Target, a VapC family toxin of a type II toxin-antitoxin system from a Thermoproteota archaeon: MAGAEVLDTNLLIEGRRGLTTIFNVIEYPPALKGSRILFPRKEDLMRALSISVRLRAVGKPVPAVDMVIAAMRLNRDIGLVTKNRHFLAIKEVEPDLRLELVEEG

Starting binder, a nanobody: QVQLQESGGGLVQAGGSLRLSCAASAAIFNIYTLGWYRQAPGKERAAAAAAGTNGRTNAADSVKGRFTISRDNAKNTVYLQMNSLKPEDTAVYYCAALPTYYPEYDYWGQGTQVTVSS

In silico complex, binder last:
């Protein structure tokens, strides 16, 4: 069964639409039209905090929004398609993150 | 109570192999992310490899293709198979048990020294 994938902001800017998060739409409001939007739950924020503690322990802090987006996908077992290499660091401490890193053009 | 016991470290020549073991208590083995982290002298701790609760694994770019993490569920043990070892792999290797949410319950083992001679 193909898993659902959440689109990062760069893909929304390129005109792709589908499942994304409220944070990606805040970054790029035109995506409000045509997108299905995930909102964070308390458990997503708590997992993001755990990710942050672990990344700081290995000297690789990343922006908080990236950690929340990753946690939202992890808690729902939803894949992430992105150009953002910060998610490689997150995957080091969250190996269950299904990540498709696309190359910049 | 989380109990982690590392073993298998030692001195090895470059190009050689070692297998590290980390035995965990039965109560937490399947509900924690289990992983290996390493710290070389004068450097920050870095991730080496980890196995998630959904069975997916990751290895850091610097060791990808050379290090493999695996589990033995019958023994509640995670292994790090280290092949093609290089002097830059010299470090103290820590087993870690990382629950999904509560980071204050992250547990780190005492560490085992791996030394790779040229």
């Amino acid at each position: 069964m193909a898993g659902a994938e959440v689109l990062d902001t760069n893909l929304l800017i390129e005109g792709r639409r589908g499942l994304t998060t409220i944070f990606n739409v805040i970054e790029y409001p035109p995506a409000l039209k045509g997108s299905r939007i995930l909102f964070p739950r308390k458990e997503d924020l708590m997992r993001a905090l755990s990710i942050s503690v672990r990344l700081r322990a290995v000297g690789k802090p990343v922006p908080a929004v990236d950690m929340v987006i990753a946690a939202m996908r992890l808690n729902r077992d939803i894949g992430l398609v992105t150009k953002n290499r910060h998610f490689l660091a997150i995957k080091e401490v969250e190996p269950d993150l299904r990540l498709e890193l696309v190359e910049e053009g | 109570q989380v109990q982690l016991q590392e073993s298998g470290g030692g001195l090895v020549q470059a190009g050689g192999s070692l297998r590290l073991s980390c035995a965990a208590s039965a109560a937490i083995f399947n509900i924690y992310t289990l992983g290996w982290y390493r710290q070389a002298p004068g450097k920050e701790r870095a991730a080496a490899a980890a196995a998630g609760t959904n069975g997916r694994t990751n290895a850091a770019d610097s060791v990808k293709g050379r290090f493999t993490i695996s589990r033995d569920n019958a023994k509640n043990t995670v292994y790090l198979q280290m092949n093609s070892l290089k002097p830059e792999d010299t470090a103290v290797y820590y087993c870690a048990a990382l629950p999904t949410y509560y980071p204050e319950y992250d547990y780190w083992g005492q560490g085992t020294q791996v030394t790779v001679s040229s």

The site has two parts. The binder's CDR2 meets target loop residues Asp77, Pro95, Asp96 and Arg98, while CDR3 lies along a target helix that includes Glu43, Met46, Arg47, Ser50, Val53 and Arg54.

Every structure and binding outcome here is computed, and none is measured. Numbering is sequential along each chain, with no antibody scheme applied. All swaps are in the binder, each made on the running best.

## Trial 1

Gly52 grazes target Pro95 and Asp96. Tyr101 packs on target Glu43, Met46 and Arg47 and hydrogen-bonds to Ser50 and Asn75. Asp106 salt-bridges target Arg54. Gly52→Leu/Tyr101→Ile/Asp106→Asn: keep or toss?

Prediction: Toss; modelled binding worsens sharply. No reliable pose emerges. Crowding at 52, the missing ring and the missing charge could each contribute.

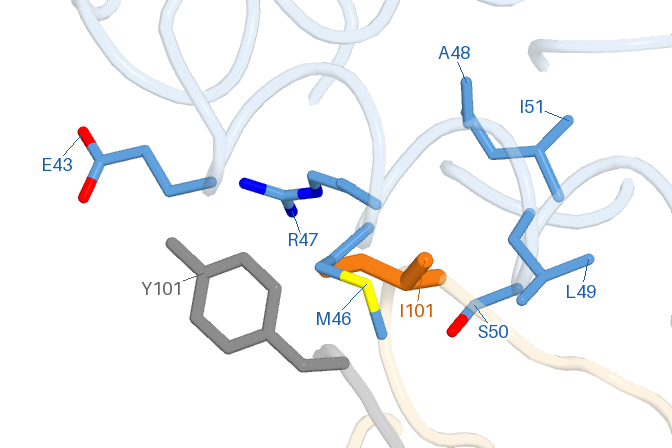
Tyr101→Ile overlaid on the earlier pose near target Glu43, Met46 and Arg47, with the old side chain gray, the new one orange and the target blue. Throughout, dashed lines are the polar contacts of just the one model drawn; a bond that most other predictions lack is treated as absent in the text.

## Trial 2

Gly55, in CDR2, brushes target Asp96. Does Gly55→Pro outperform the running best?

Prediction: No, it underperforms badly. The model cannot place it with confidence. Proline probably cannot adopt the backbone shape that glycine allows in this turn.

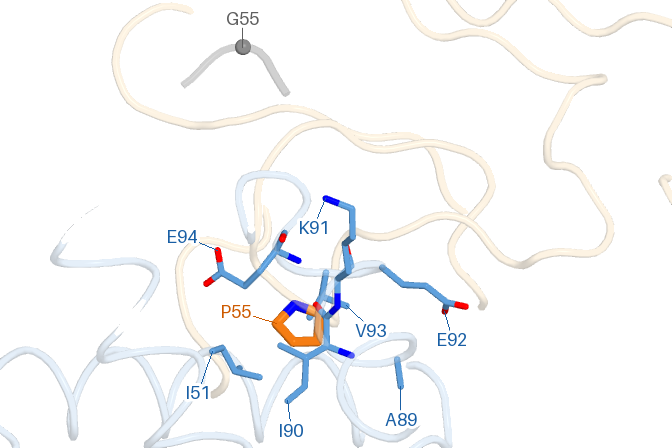
Gly55→Pro overlaid on the earlier pose, with target Lys91, Val93 and Glu94.

## Trial 3

Asn54 rests against target Asp96 and forms a backbone hydrogen bond with it. Which binds more tightly, Asn54→Lys or the running best?

Prediction: The variant, which becomes the running best. Lys54 keeps both contacts and also reaches target Asp77. A long, positive side chain plausibly suits these two acidic residues.

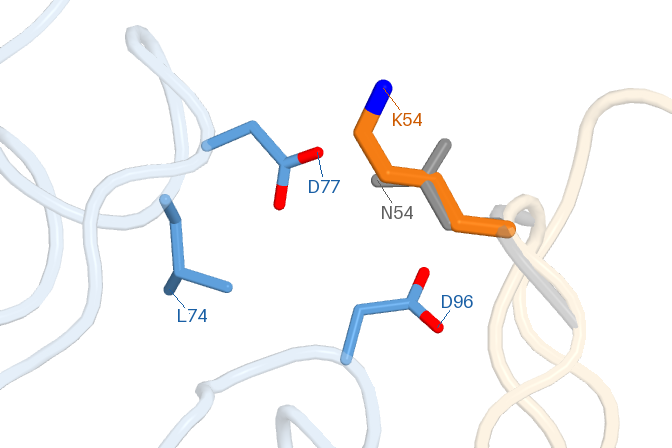
Asn54→Lys with target Leu74, Asp77 and Asp96.

## Trial 4

Gly52 sits beside target Pro95 and Asp96. Thr100 leans on target Arg47 and has a backbone hydrogen bond to Ser50. Gly52→Arg/Thr100→Glu: keep or toss?

Prediction: Toss; computed binding is far worse, with no dependable pose. Both charges look complementary to their neighbours, but arginine may simply not fit at 52. Glutamate's own effect is unknown.

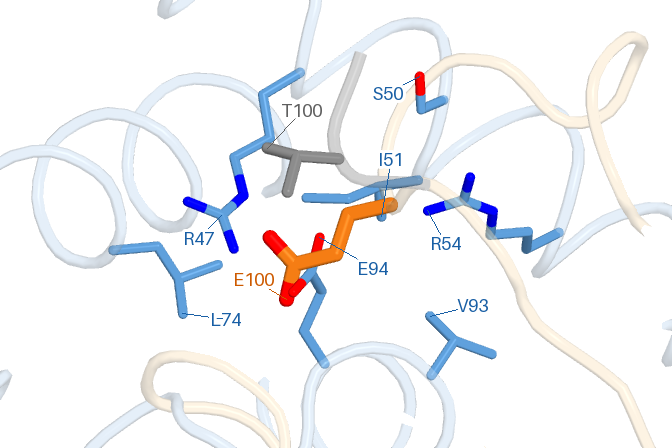
Thr100→Glu overlaid on the earlier pose near target Arg47, Ser50 and Arg54.

## Trial 5

Next to Gly52, Thr53 makes a backbone hydrogen bond to target Asp96. Leu98 lies against target Arg54. Does Gly52→Arg/Thr53→Val/Leu98→Met beat the running best?

Prediction: No, it falls far behind and has no settled pose. Arg52 recurs from the previous trial, making it the natural suspect, though it is not isolated.

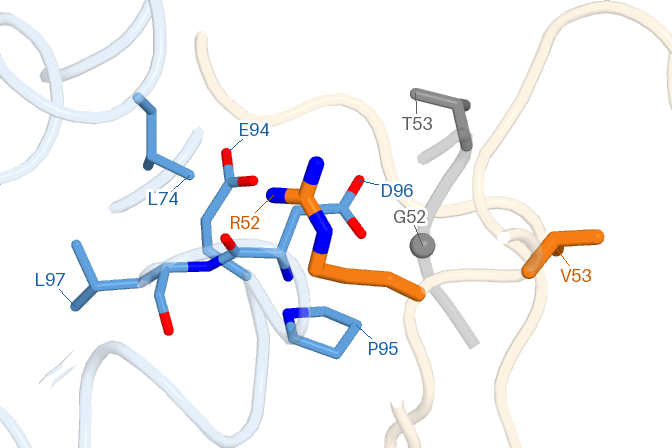
Gly52→Arg/Thr53→Val overlaid on the earlier pose near target Glu94, Pro95 and Asp96.

## Trial 6

Thr57 skims target Lys91 and Pro95, and Pro99 has a backbone hydrogen bond to target Arg54. Compare Thr57→Met/Pro99→His with the running best: which binds more tightly?

Prediction: The variant, so both swaps carry forward. Met57 only grazes Pro95, His99 retains the hydrogen bond, and binder Tyr102 now packs on target Met46. Removing proline may let CDR3 settle better, although the swaps are not separated.

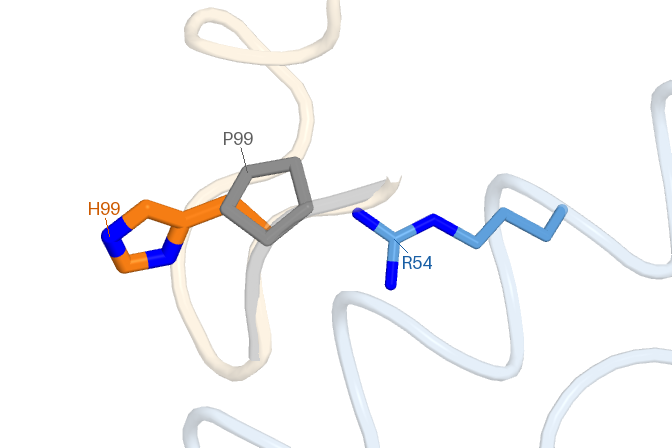
Pro99→His with target Arg54.

## Trial 7

Thr53 holds target Asp96 through a backbone hydrogen bond, and Leu98 rests on target Arg54. Thr53→Arg/Leu98→Trp: keep or toss?

Prediction: Toss; modelled binding worsens. Arg53 preserves the bond but gains no salt bridge, while Trp98 touches both Arg54 and target Val93. These contacts do not explain the decline.

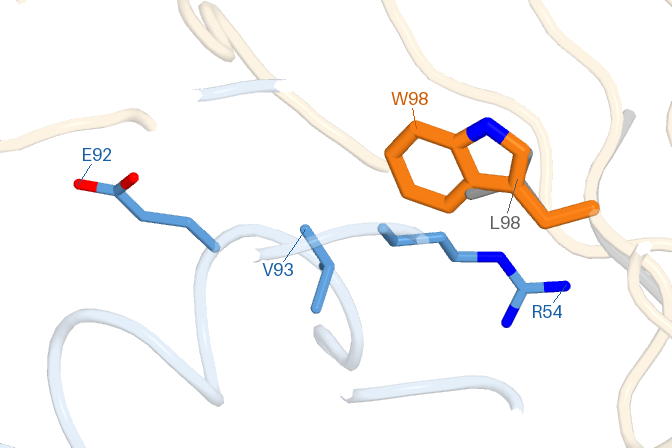
Leu98→Trp with target Arg54, Glu92 and Val93.

## Trial 8

Thr100 packs against target Arg47, with a backbone hydrogen bond to Ser50. Does Thr100→Pro outperform the running best?

Prediction: No, it underperforms. Pro100 keeps the Ser50 bond but loses the Arg47 packing, a likely cost in this version of the loop.

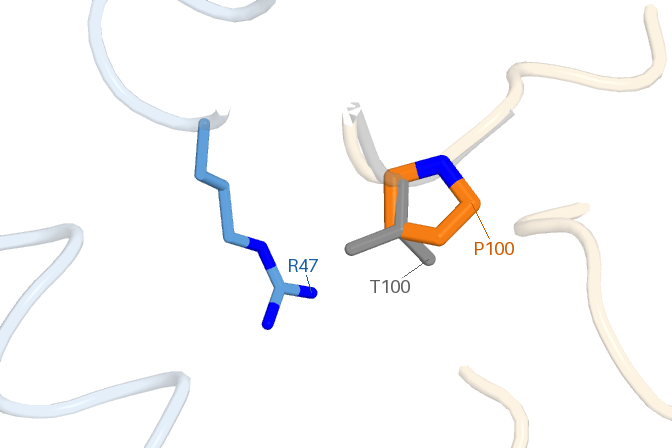
Thr100→Pro with target Arg47.

## Trial 9

Ala51 lightly touches target Pro95. Arg56 salt-bridges target Asp77, hydrogen-bonds to Asp96, and packs on Asp96 and the like-charged Arg98. Which binds more tightly, Ala51→Asp/Arg56→Leu or the running best?

Prediction: The running best, by far. The variant finds no convincing pose. Leucine cannot replace arginine's side-chain bonds, and aspartate brings negative charge toward an acidic loop; either could be responsible.

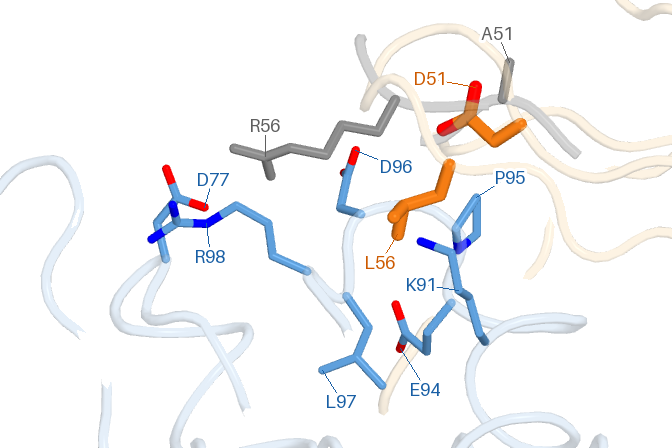
Ala51→Asp/Arg56→Leu overlaid on the earlier pose near target Asp77, Pro95, Asp96 and Arg98.

## Trial 10

Asn58 nestles against target Lys91 and Pro95. Asn58→Tyr: keep or toss?

Prediction: Toss; computed binding worsens greatly. Tyr58 keeps both neighbours and adds target Glu92, so the contacts alone give no explanation. The ring may be too bulky to let CDR2 sit well.

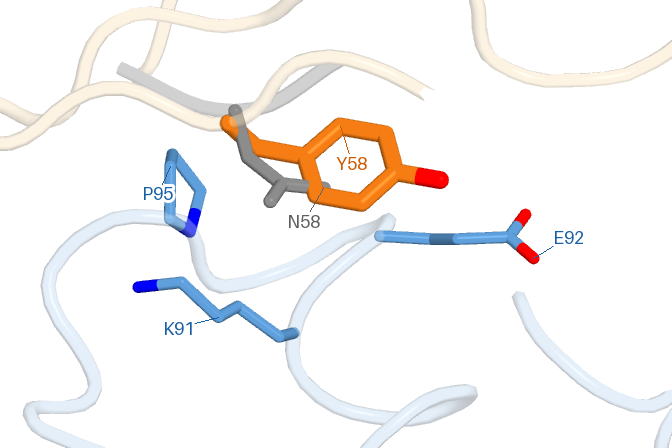
Asn58→Tyr with target Lys91, Glu92 and Pro95.

## Trial 11

Tyr101 covers target Glu43, Met46 and Arg47 and hydrogen-bonds to Asn75, while Asp106 pairs with target Arg54. Does Tyr101→Pro/Asp106→Tyr improve on the running best?

Prediction: No, it does far worse and cannot be placed reliably. Proline offers neither tyrosine's broad face nor its hydroxyl, but the change at 106 may also matter.

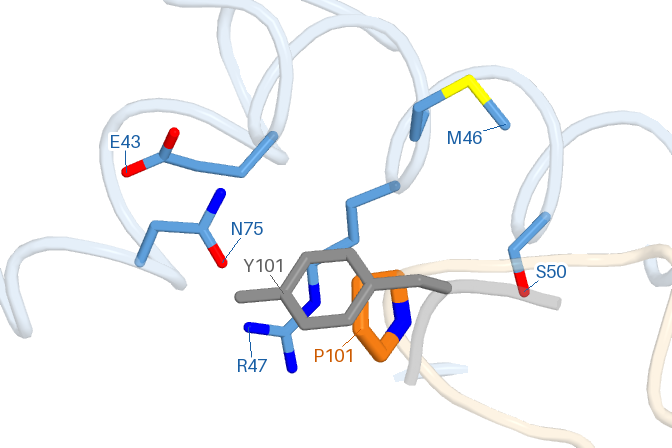
Tyr101→Pro with target Glu43, Met46, Arg47 and Asn75.

## Trial 12

Thr53 has its backbone hydrogen bond to target Asp96, and Met57 brushes target Pro95. Compare Thr53→Pro/Met57→Thr with the running best: which binds more tightly?

Prediction: The variant, now the running best. Pro53 gives up the bond and only grazes Asp96; the restored Thr57 still brushes Pro95. In CDR3, Leu98 and His99 gain backbone hydrogen bonds to target Arg54 and Ser50 respectively, while Asp106 loses its salt bridge. Proline may stiffen CDR2 and reseat the binder. Met57 appears dispensable.

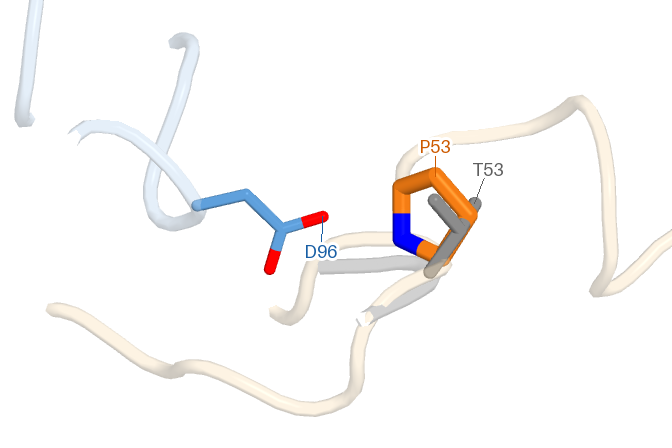
Thr53→Pro with target Asp96.

## Trial 13

Asn30, in CDR1, has no lasting target contact, and now neither does Asp106. Thr100 packs on target Arg47. Asn30→Arg/Thr100→Pro/Asp106→Asn: keep or toss?

Prediction: Keep all three; modelled binding improves. Arg30 makes no stable contact, Pro100 skims target Met46, Arg47, Ser50 and Arg54, and Asn106 grazes target Val53. Such light contacts hardly explain the gain. Pro100 alone hurt in trial 8, so either its companions outweigh it or the altered background suits it.

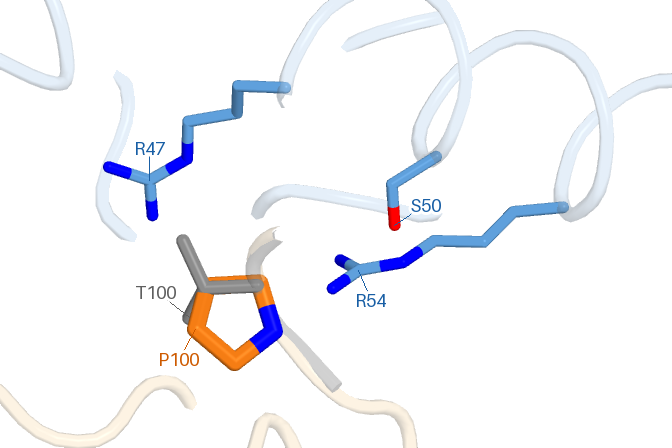
Thr100→Pro with target Arg47, Ser50 and Arg54.

## Trial 14

Ala51 just reaches target Pro95. Lys54 now salt-bridges target Asp77, besides its packing and backbone bond with Asp96. Does Ala51→Leu/Lys54→Thr outperform the running best?

Prediction: No, they perform about alike, and the running best stays. Leu51 still only brushes Pro95. Thr54 trades the salt bridge for another hydrogen bond to Asp96, while binder Arg56 loses its hydrogen bonds to that residue. The new bond may offset the losses.

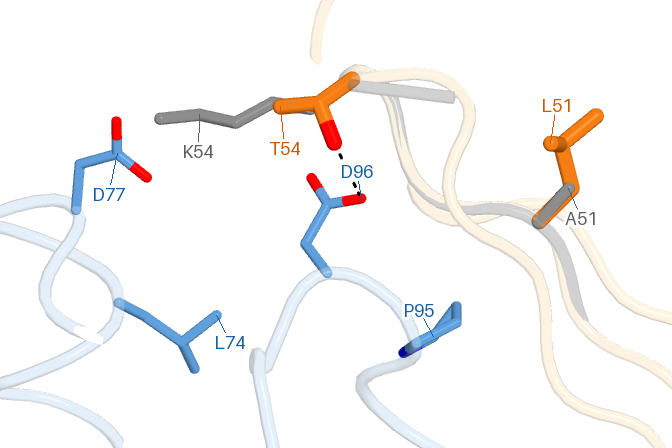
Ala51→Leu/Lys54→Thr with target Asp77, Pro95 and Asp96.

## Trial 15

Gly52 remains in glancing contact with target Pro95 and Asp96. Which binds more tightly, Gly52→Asp or the running best?

Prediction: The running best, by a wide margin. This swap alone leaves no credible pose. Repulsion from Asp96 may contribute, but designs with leucine or arginine here also lose their poses, suggesting a lack of room.

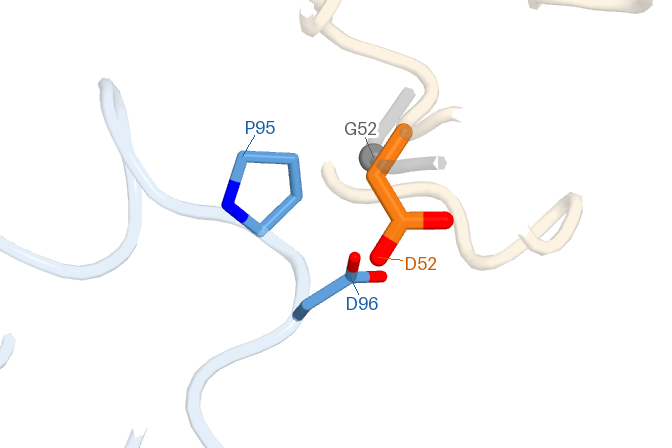
Gly52→Asp overlaid on the earlier pose beside target Pro95 and Asp96.

## Trial 16

Gly52 borders target Pro95 and Asp96, and Pro103 presses on target Ser50 and Val53. Gly52→Phe/Pro103→Gly: keep or toss?

Prediction: Toss; computed binding drops steeply, and the placement is uncertain. Phenylalanine probably crowds position 52, while glycine at 103 may loosen CDR3 and forfeit its packing there.

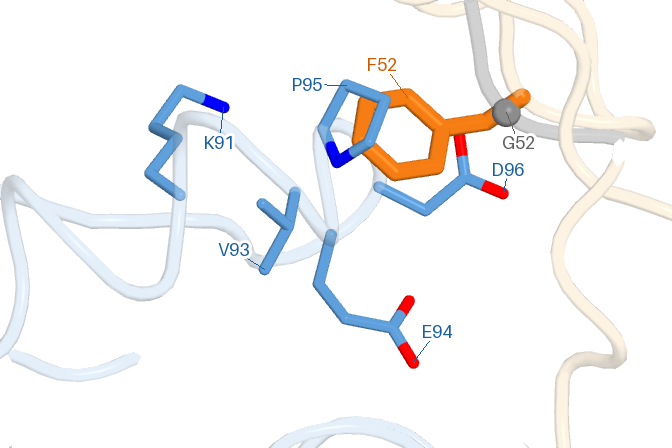
Gly52→Phe overlaid on the earlier pose near target Glu94, Pro95 and Asp96.

## Trial 17

Ala50 packs on target Pro95, Pro53 brushes target Asp96, and Arg56 engages target Asp77, Asp96 and Arg98. Does Ala50→Lys/Pro53→Asn/Arg56→Tyr beat the running best?

Prediction: No, it trails far behind, without a trustworthy pose. As in trial 9, position 56 loses its charge, but lysine crowding Pro95 or the loss of Pro53 could also contribute.

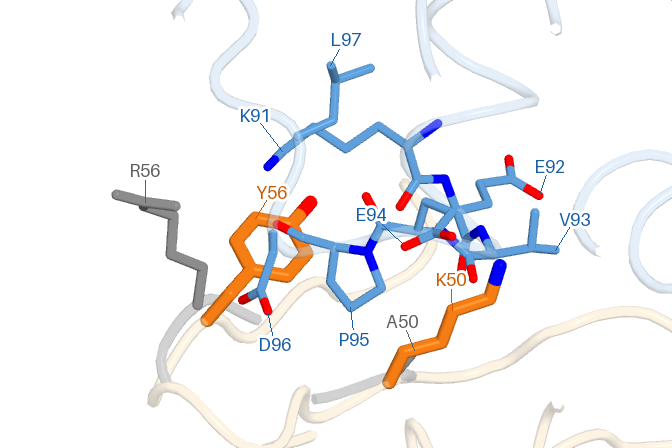
Ala50→Lys/Arg56→Tyr overlaid on the earlier pose near target Glu94, Pro95 and Asp96.

## Trial 18

Asn58 contacts target Lys91 and Pro95. Tyr101 spans target Glu43, Met46 and Arg47 and bonds to Asn75. Compare Asn58→Tyr/Tyr101→Asp with the running best: which binds more tightly?

Prediction: The running best, by far. No clear pose is found. Tyr58 was already costly alone, so the harm from Asp101 is uncertain, though it removes the ring and puts a negative charge near Glu43.

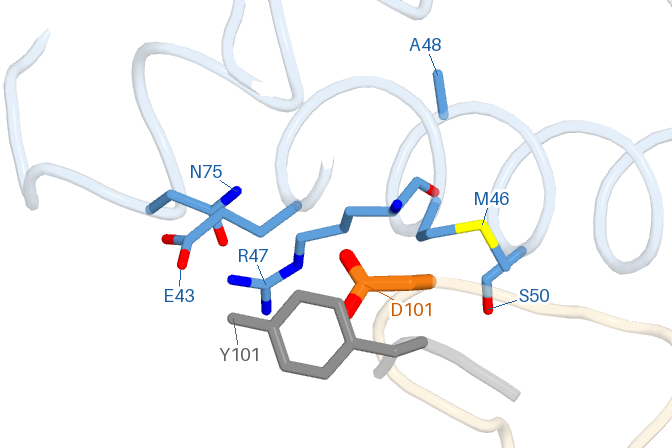
Tyr101→Asp overlaid on the earlier pose near target Glu43, Met46, Arg47 and Asn75.

## The overall best

The trial 13 design, Asn30→Arg/Thr53→Pro/Asn54→Lys/Pro99→His/Thr100→Pro/Asp106→Asn relative to the start, is predicted to bind far better than the original, with a confidently modelled interface.

Final binder: QVQLQESGGGLVQAGGSLRLSCAASAAIFRIYTLGWYRQAPGKERAAAAAAGPKGRTNAADSVKGRFTISRDNAKNTVYLQMNSLKPEDTAVYYCAALHPYYPEYNYWGQGTQVTVSS

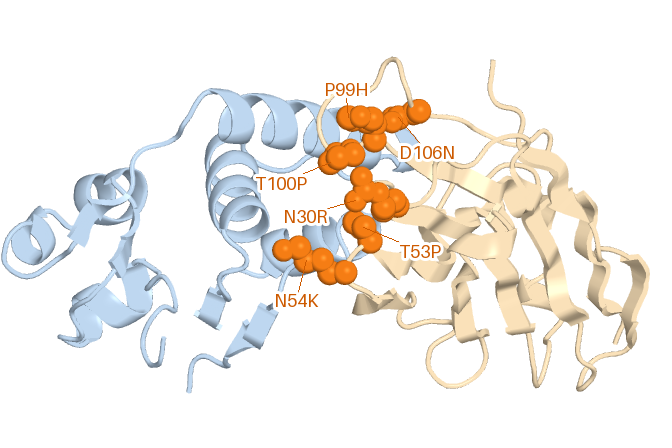
The final complex, with the target pale blue, the binder pale orange and the side chains that differ from the start as orange spheres.

## What this target wants

At the target's acidic loops, the predictions favor positive or hydrogen-bonding side chains. Binder Lys54 and Arg56 both salt-bridge target Asp77 and bond to Asp96, though threonine at 54, paired with Leu51, does about as well. Around target Pro95 they favor compact binder residues: Thr33, Ala50, Asn58 and especially Gly52. CDR2 shape also seems to matter, with glycine at 55 and proline at 53.

Along the target helix, the predictions favor backbone hydrogen bonds from binder Leu98 and His99, together reaching Arg54 and Ser50, and ring packing from Tyr101, Tyr102 and Pro103. Binder Thr33 also bonds to target Arg54, while framework Tyr37 and Arg45 meet target Val58 and Ala57. A salt bridge from position 106 proves unnecessary in the later models.

The clearest things to avoid are aspartate at 52, proline at 55 and tyrosine at 58, each predicted to be very costly alone. Other side chains at 52, and replacements for Arg56 or Tyr101, also fare poorly, but appear only in combinations. Touching more of the target does not by itself improve predicted binding.